User: The target is thioredoxin from Chloroflexota.

Target sequence: MTNANDNAPIAVTDNTFQEEVIDYSADTPVLVDFWAEWCGPCRMVAPILDKLAAEYGGKVRIAKVNVDENPGLAQYFQIMSIPTLMAIKERTIVYNQPGALPEPALRELITKLIELEIPKQEEPDTTNN

Starting minibinder: PSLLPEGLVENYSPEQKKYARRIDRLAQQGKVKEAFRVVRRFERKFGPRMELYHFVFMMMLMQ

Folding the sequences together gives this model.
């Protein structure tokens, strides 16, 4: 069993979100967990995210945003309930839904996020153009 | 029949709705990469719309 500390979920704040989530997603997809200490279902999701962060070995970054400590992000993204999961790849938000997910659903989400290929803008129009 | 929620694109222009319908059809056919290409083309012409990326990714998850 490998040590998980190198890939453990990171705490992200109003001041670090741009660099640690958006900019980072240019190279590695990021899954963001919006949470709070008072949130029971958030406590169920947290250990699953710890496990999956270690298991995926840096192929996805897990970022945790405490909405009580980071009202700017909560307000900007209109977080109305927690947990809310948000996925970003190549500076693009591709998933944003409230609700806890069971482990199989979280695995599927992360697997598909890693597999996702967002085409670049430089391509010309296709045939039938 | 469309799987793209009607309320999601309610305020799109007619041209934007044509793109949305094409994205919807491609995603339904499992042509996810092609669907994202059309979303990128939409973005270039009209600006980014997260709801379109989200829709295609959700369709990808359902496959």
């Amino acid at each position: 069993m490998t040590n998980a500390n190198d890939n453990a979920p990171i705490a992200v704040t109003d001041n670090t979100f741009q660099e640690e989530v958006i900019d980072y997603s240019a190279d590695t997809p990021v899954l963001v967990d919006f949470w709070a200490e008072w949130c029971g279902p958030c406590r169920m999701v947290a250990p699953i995210l710890d496990k999956l962060a270690a298991e995926y070995g840096g192929k996805v970054r897990i970022a945790k945003v405490n909405v009580d400590e980071n009202p700017g992000l909560a307000q900007y993204f209109q977080i109305m309930s927690i947990p809310t999961l948000m996925a970003i790849k190549e500076r693009t938000i591709v998933y944003n839904q409230p609700g806890a997910l069971p482990e199989p659903a979280l695995r599927e989400l992360i697997t598909k996020l890693i597999e996702l290929e967002i085409p670049k803008q430089e391509e010309p129009d296709t045939t039938n153009n | 029949p469309s799987l793209l929620p009607e309320g999601l694109v309610e305020n799109y222009s007619p041209e934007q709705k044509k793109y949305a319908r094409r994205i919807d059809r491609l995603a339904q056919q499992g042509k996810v990469k092609e669907a994202f290409r059309v979303v990128r083309r939409f973005e270039r012409k009209f600006g980014p719309r997260m709801e379109l990326y989200h829709f295609v990714f959700m369709m990808m998850l359902m496959q």

All structures and binding outcomes here are predictions, with no measured affinities behind them.

Binder L61, in helix 3, rests against target Y95, E108, L109 and K112. Is the L61Q variant worth pursuing?

Reply: No, it is predicted to bind worse, so the starting design remains the baseline. The variant has no reliable pose. A polar amide probably suits the Y95 and L109 surface less well than leucine.

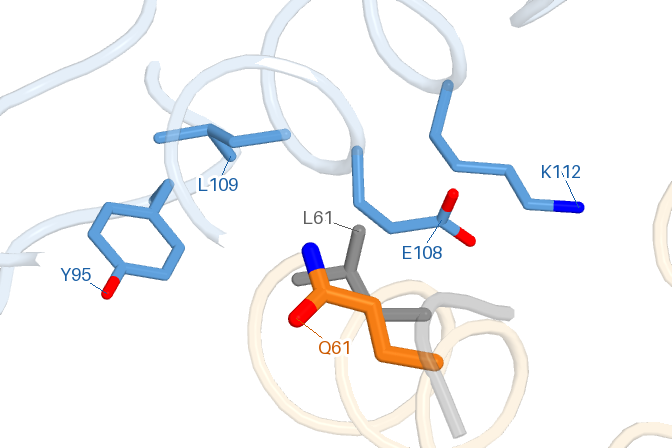
Binder L61Q overlaid on the baseline pose near Y95, E108, L109 and K112, with the old side chain gray, the new one orange and target residues blue. Each close-up shows one of several predicted models, with close polar atoms joined by dashes; the text goes by what most predictions agree on, which may be fewer bonds.

User: Binder E43 grazes target Q121, while binder F57 nestles among target V94, Y95, L109, K112, L113 and L116. Rate E43N with F57S: helps, hurts or neutral?

Reply: The pair hurts predicted binding and leaves the pose uncertain. Losing a large ring from a hydrophobic pocket is the likelier cause, though the mutations aren't separated.

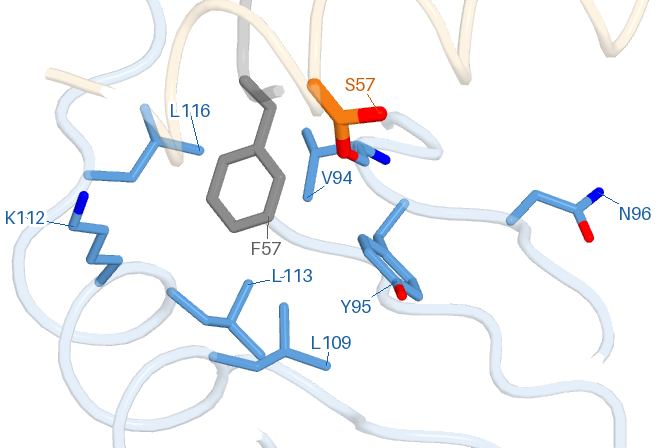
Binder F57S with target V94, Y95, L109, K112, L113 and L116.

User: True or false: L61S, removing that leucine beside target Y95 and L109, binds less tightly than the baseline.

Reply: True, as predicted, and again no dependable pose emerges. Both polar replacements fare worse, suggesting this spot needs nonpolar bulk.

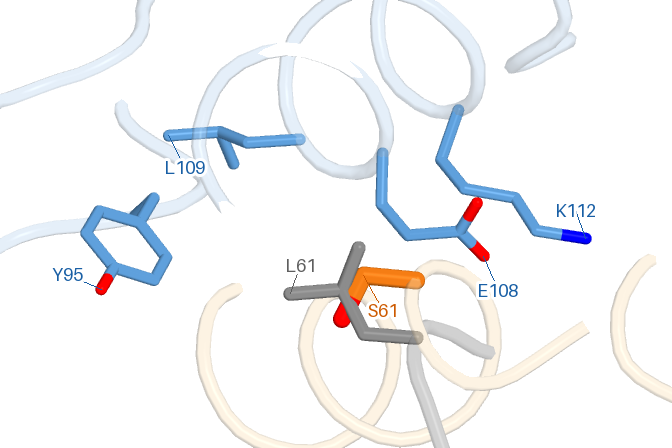
Binder L61S overlaid on the baseline pose near target Y95, E108, L109 and K112.

User: Binder M60 lies along target K112, E115 and L116. Would M60A compromise the hold?

Reply: Unlikely; the predicted hold tightens, making this the baseline. Alanine touches only L116. Binder R37 loosens from target P119, but binder F36 reaches target I118, and binder R40 and H54 hydrogen-bond to target T92 and the N96 backbone, respectively. A small resettling may explain the gain.

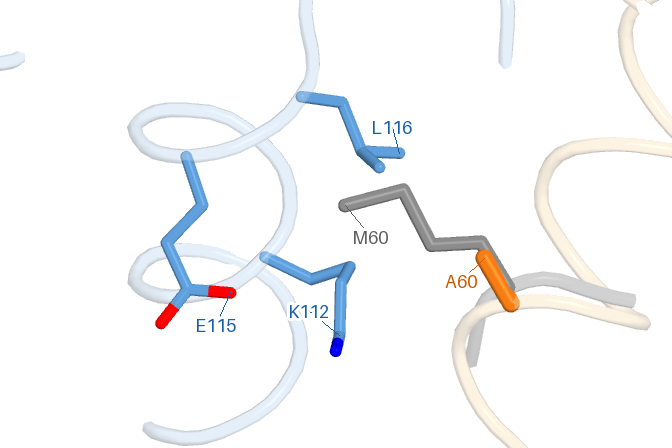
Binder M60A with target K112, E115 and L116.

User: Binder R37 now skims target P119, and F57 occupies its pocket. What happens with R37Q plus F57K?

Reply: Predicted binding drops sharply, with no trustworthy pose. Burying a lysine charge among target V94, L113 and L116 is probably costly, although R37Q may contribute.

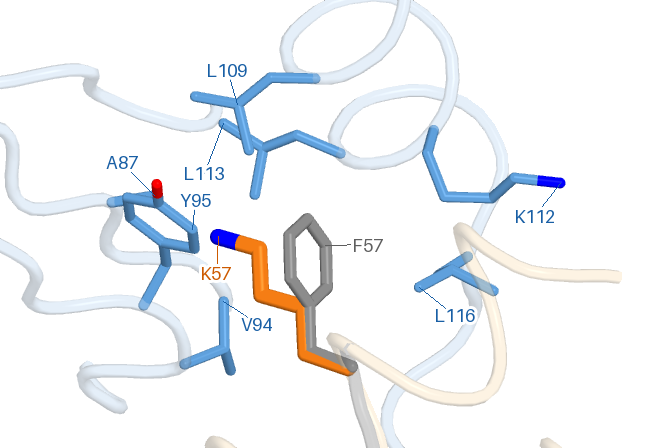
Binder F57K overlaid on the baseline pose near target V94, Y95, L109, K112, L113 and L116.

User: Binder M50, in helix 3, touches target strand residues I93 and N96. Is M50E worth pursuing?

Reply: Yes, it is predicted to bind better and becomes the baseline. Glutamate keeps the I93 contact and hydrogen-bonds to N96. Its carboxylate likely gives that amide a better partner than methionine does.

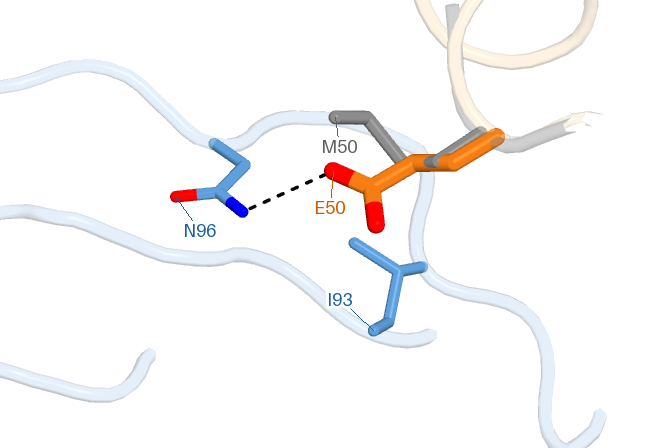
Binder M50E with target I93 and N96.

User: Binder Y53 covers target T92 and V94. How do you rate Y53G?

Reply: It hurts predicted binding. Glycine only brushes target I93 and V94. Binder F57 and L61 gain contact with target L109, but binder K33 loses its salt bridge to target E117, and other packing on target L116 and P119 goes. Removing the ring probably leaves a gap, and glycine may weaken helix 3.

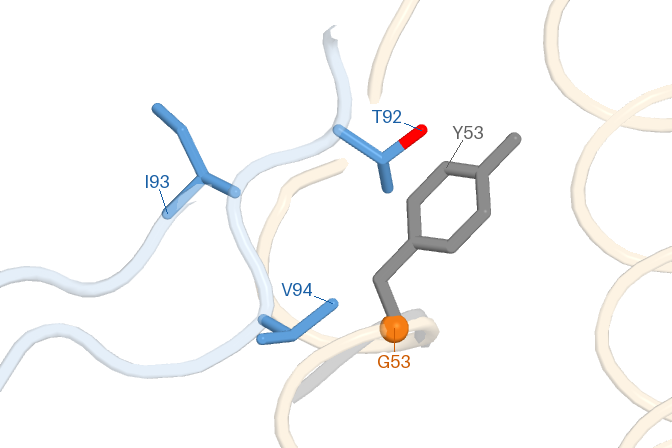
Binder Y53G with target T92, I93 and V94.

User: Binder A60 touches target L116. True or false: restoring methionine with A60M weakens binding.

Reply: True in this prediction, so alanine stays. Methionine reaches target K112 as well as L116, and binder F57 and L61 meet target L109, while binder V32 leaves L116. The contacts don't clearly explain the decline.

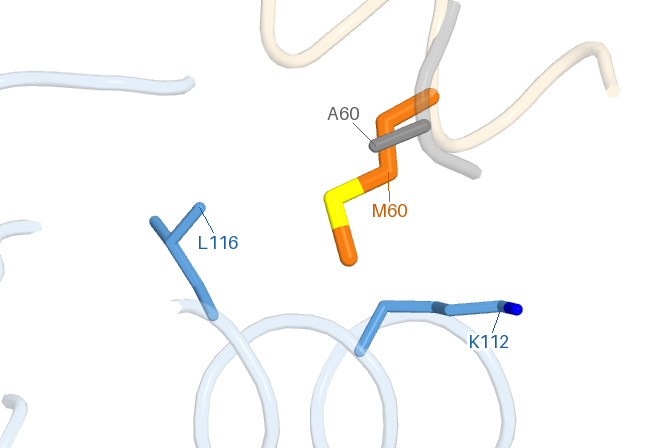
Binder A60M with target K112 and L116.

User: In helix 2, binder F36 contacts target V94, I118 and P119, and binder R37 grazes P119. Would F36M with R37K compromise the hold?

Reply: Unlikely; the modelled hold strengthens, and both enter the baseline. M36 sits against target L116 and I118, and K37 against P119. Binder R40 and Y53 also reach I118, and binder E43 hydrogen-bonds to target Q121. Flexible methionine may let this target loop settle closer, but neither mutation can take sole credit.

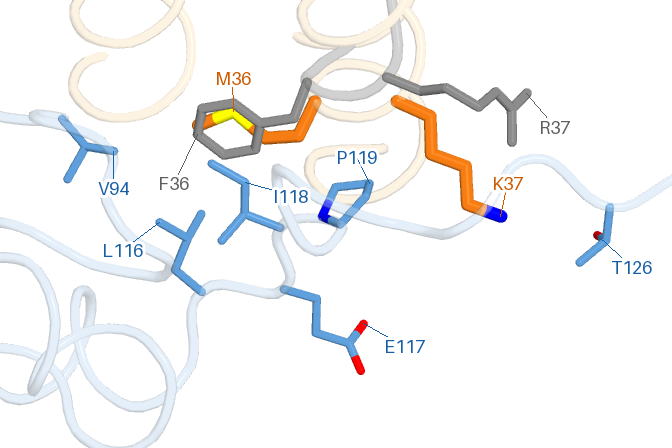
Binder F36M and R37K with target V94, L116, E117, I118 and P119.

User: Binder Y53 now spans target T92, V94 and I118. What does Y53K do?

Reply: Predicted binding falls steeply, and the binder finds no convincing placement. Together with the glycine result, this suggests the site needs the broad ring, which a slim, charged chain cannot replace.

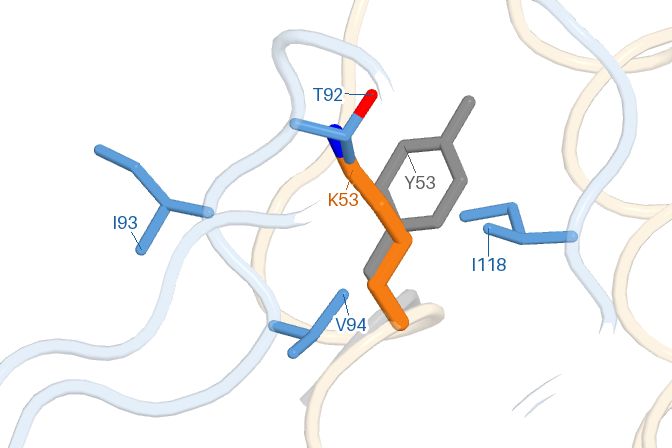
Binder Y53K overlaid on the baseline pose near target T92, I93, V94 and I118.

User: Binder E50 touches target I93 and hydrogen-bonds to N96. Is E50R worth pursuing?

Reply: No, it is expected to bind worse. Arginine keeps the I93 contact but loses the N96 bond, and binder H54 loses a hydrogen bond to target Q97. The site seems to prefer a side chain that accepts hydrogen bonds.

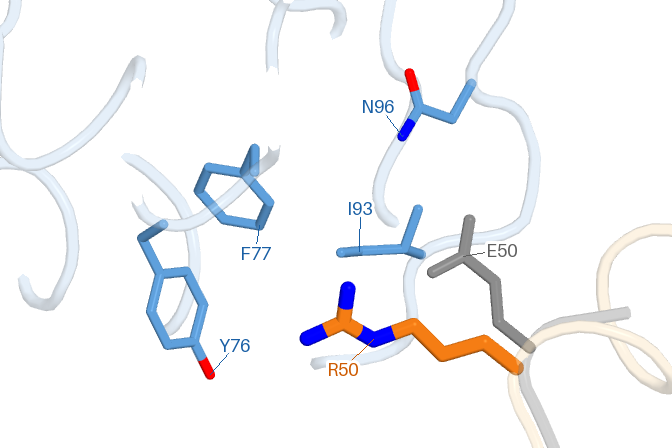
Binder E50R with target Y76, F77, I93 and N96.

User: Binder N11, in a loop, has no lasting target contact, and binder A60 now just brushes target K112. How does N11G with A60M rate?

Reply: It helps predicted binding, and both are carried forward. G11 makes no lasting contact either. M60 lies along target K112, E115 and L116, while binder L61 leaves target E108. Since A60M alone hurt earlier, either glycine helps indirectly or the intervening helix 2 mutations change how methionine fits.

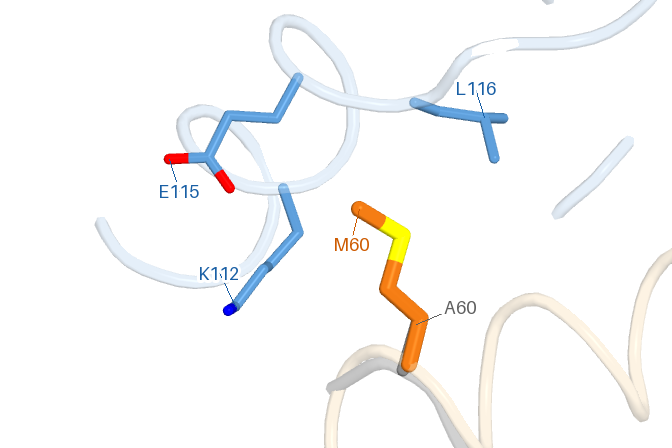
Binder A60M with target K112, E115 and L116.

User: Binder K37 rests on target P119, and binder R44 has no persistent partner. True or false: K37R with R44E binds less tightly.

Reply: True, by a wide predicted margin. R37 only skims P119, and E44 meets target Q121. Binder R40 loses its hydrogen bond to the target E90 backbone and its I118 contact, and binder Y53 leaves target V94. Glutamate may be repelled by nearby target E123 and D125, though either mutation could be responsible.

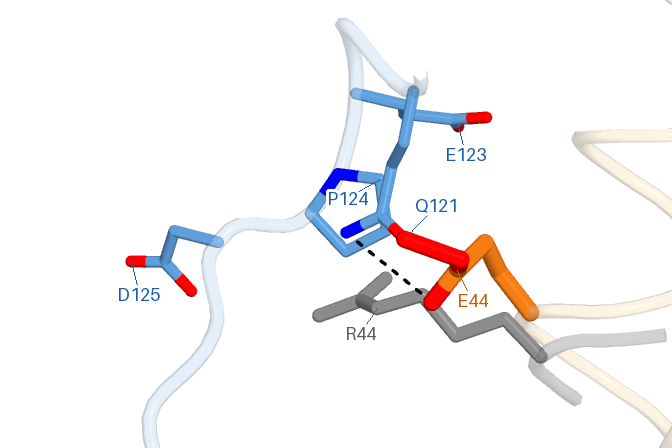
Binder R44E with target Q121, E123, P124 and D125.

User: Binder H54 leans on target Y95 and Q97. Would H54T compromise the hold?

Reply: Unlikely; it is predicted to tighten, and T54 joins the baseline. Threonine contacts target V94 and Y95, while binder Y53 gives up V94. A compact, branched side chain may fit this strand more snugly than histidine's ring.

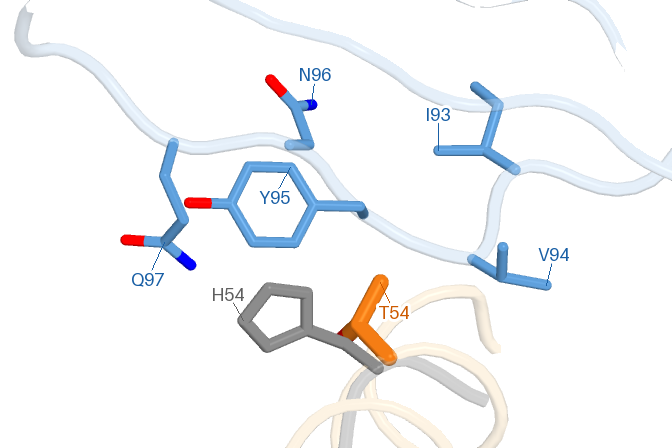
Binder H54T with target I93, V94, Y95, N96 and Q97.

User: Binder K37 still touches target P119, and F57 fills the pocket around target L109, L113 and L116. What happens with K37F and F57A?

Reply: Computed binding decreases greatly, with no reliable pose. Alanine likely leaves the pocket empty. Every F57 replacement fares worse, although each comes with a second mutation.

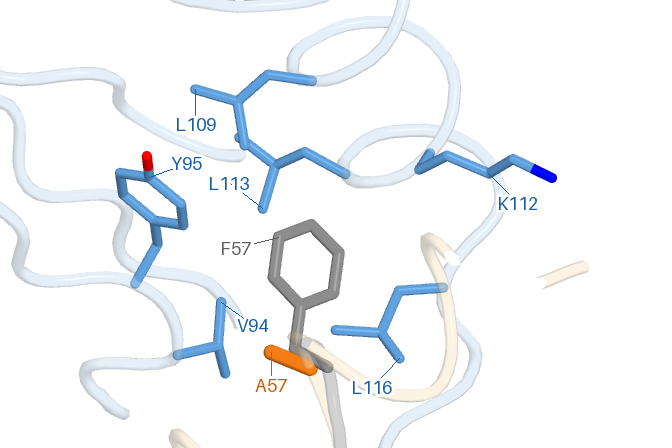
Binder F57A overlaid on the baseline pose near target V94, Y95, L109, K112, L113 and L116.

User: Binder E50 retains its contacts with target I93 and N96. Is E50L worth pursuing?

Reply: No, it is predicted to bind far worse. Leucine touches I93 but cannot hydrogen-bond to N96. Binder M36 shifts from target I118 to P119, and binder K33 and R40 lose their contacts with target E117 and E90, respectively. Glutamate outperforms methionine, arginine and leucine, plausibly through its N96 bond.

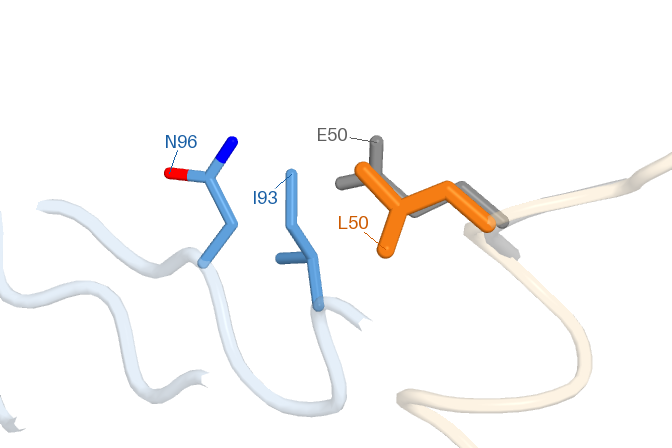
Binder E50L with target I93 and N96.

User: Which design is best overall, and what does this target want?

Reply: The best carries N11G, F36M, R37K, M50E and H54T, with methionine back at 60. It has a confidently modelled interface and is predicted to bind far better than the start.

Final sequence: PSLLPEGLVEGYSPEQKKYARRIDRLAQQGKVKEAMKVVRRFERKFGPREELYTFVFMMMLMQ

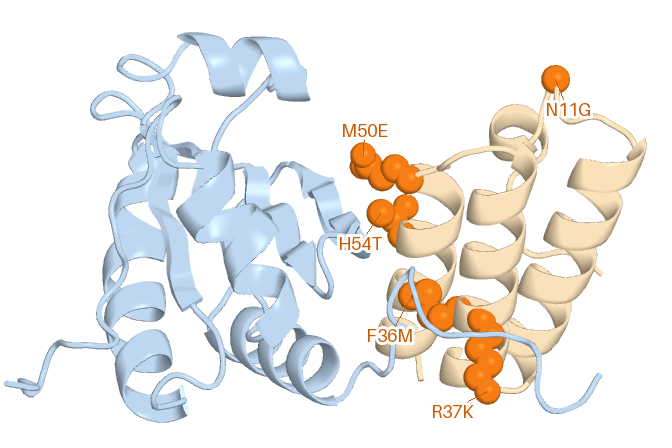
The final complex, with the target pale blue, the binder pale orange and side chains that differ from the start as orange spheres.

The predictions favor a hydrophobic face on binder helix 3: F57 in the pocket between the target's strand and helix, L61 against target Y95 and L109, and aromatic Y53 over target T92 and I118. Along the strand, they favor compact T54 and a hydrogen-bond acceptor, E50, facing target N96. The choice between alanine and methionine at binder position 60 depends on the surrounding sequence.

On binder helix 2, they favor M36 and K37 together against the target's L116 to P119 loop. Beside them, binder R40 hydrogen-bonds to target T92 and the E90 and P119 backbones, binder E43 bonds to target Q121, and binder R41 forms a salt bridge with target D125, though none of these is tested alone.

They disfavor polar replacements at binder position 61, glycine or lysine at 53, arginine or leucine at 50, the K37R and R44E pair, and every tested variant that gives up F57.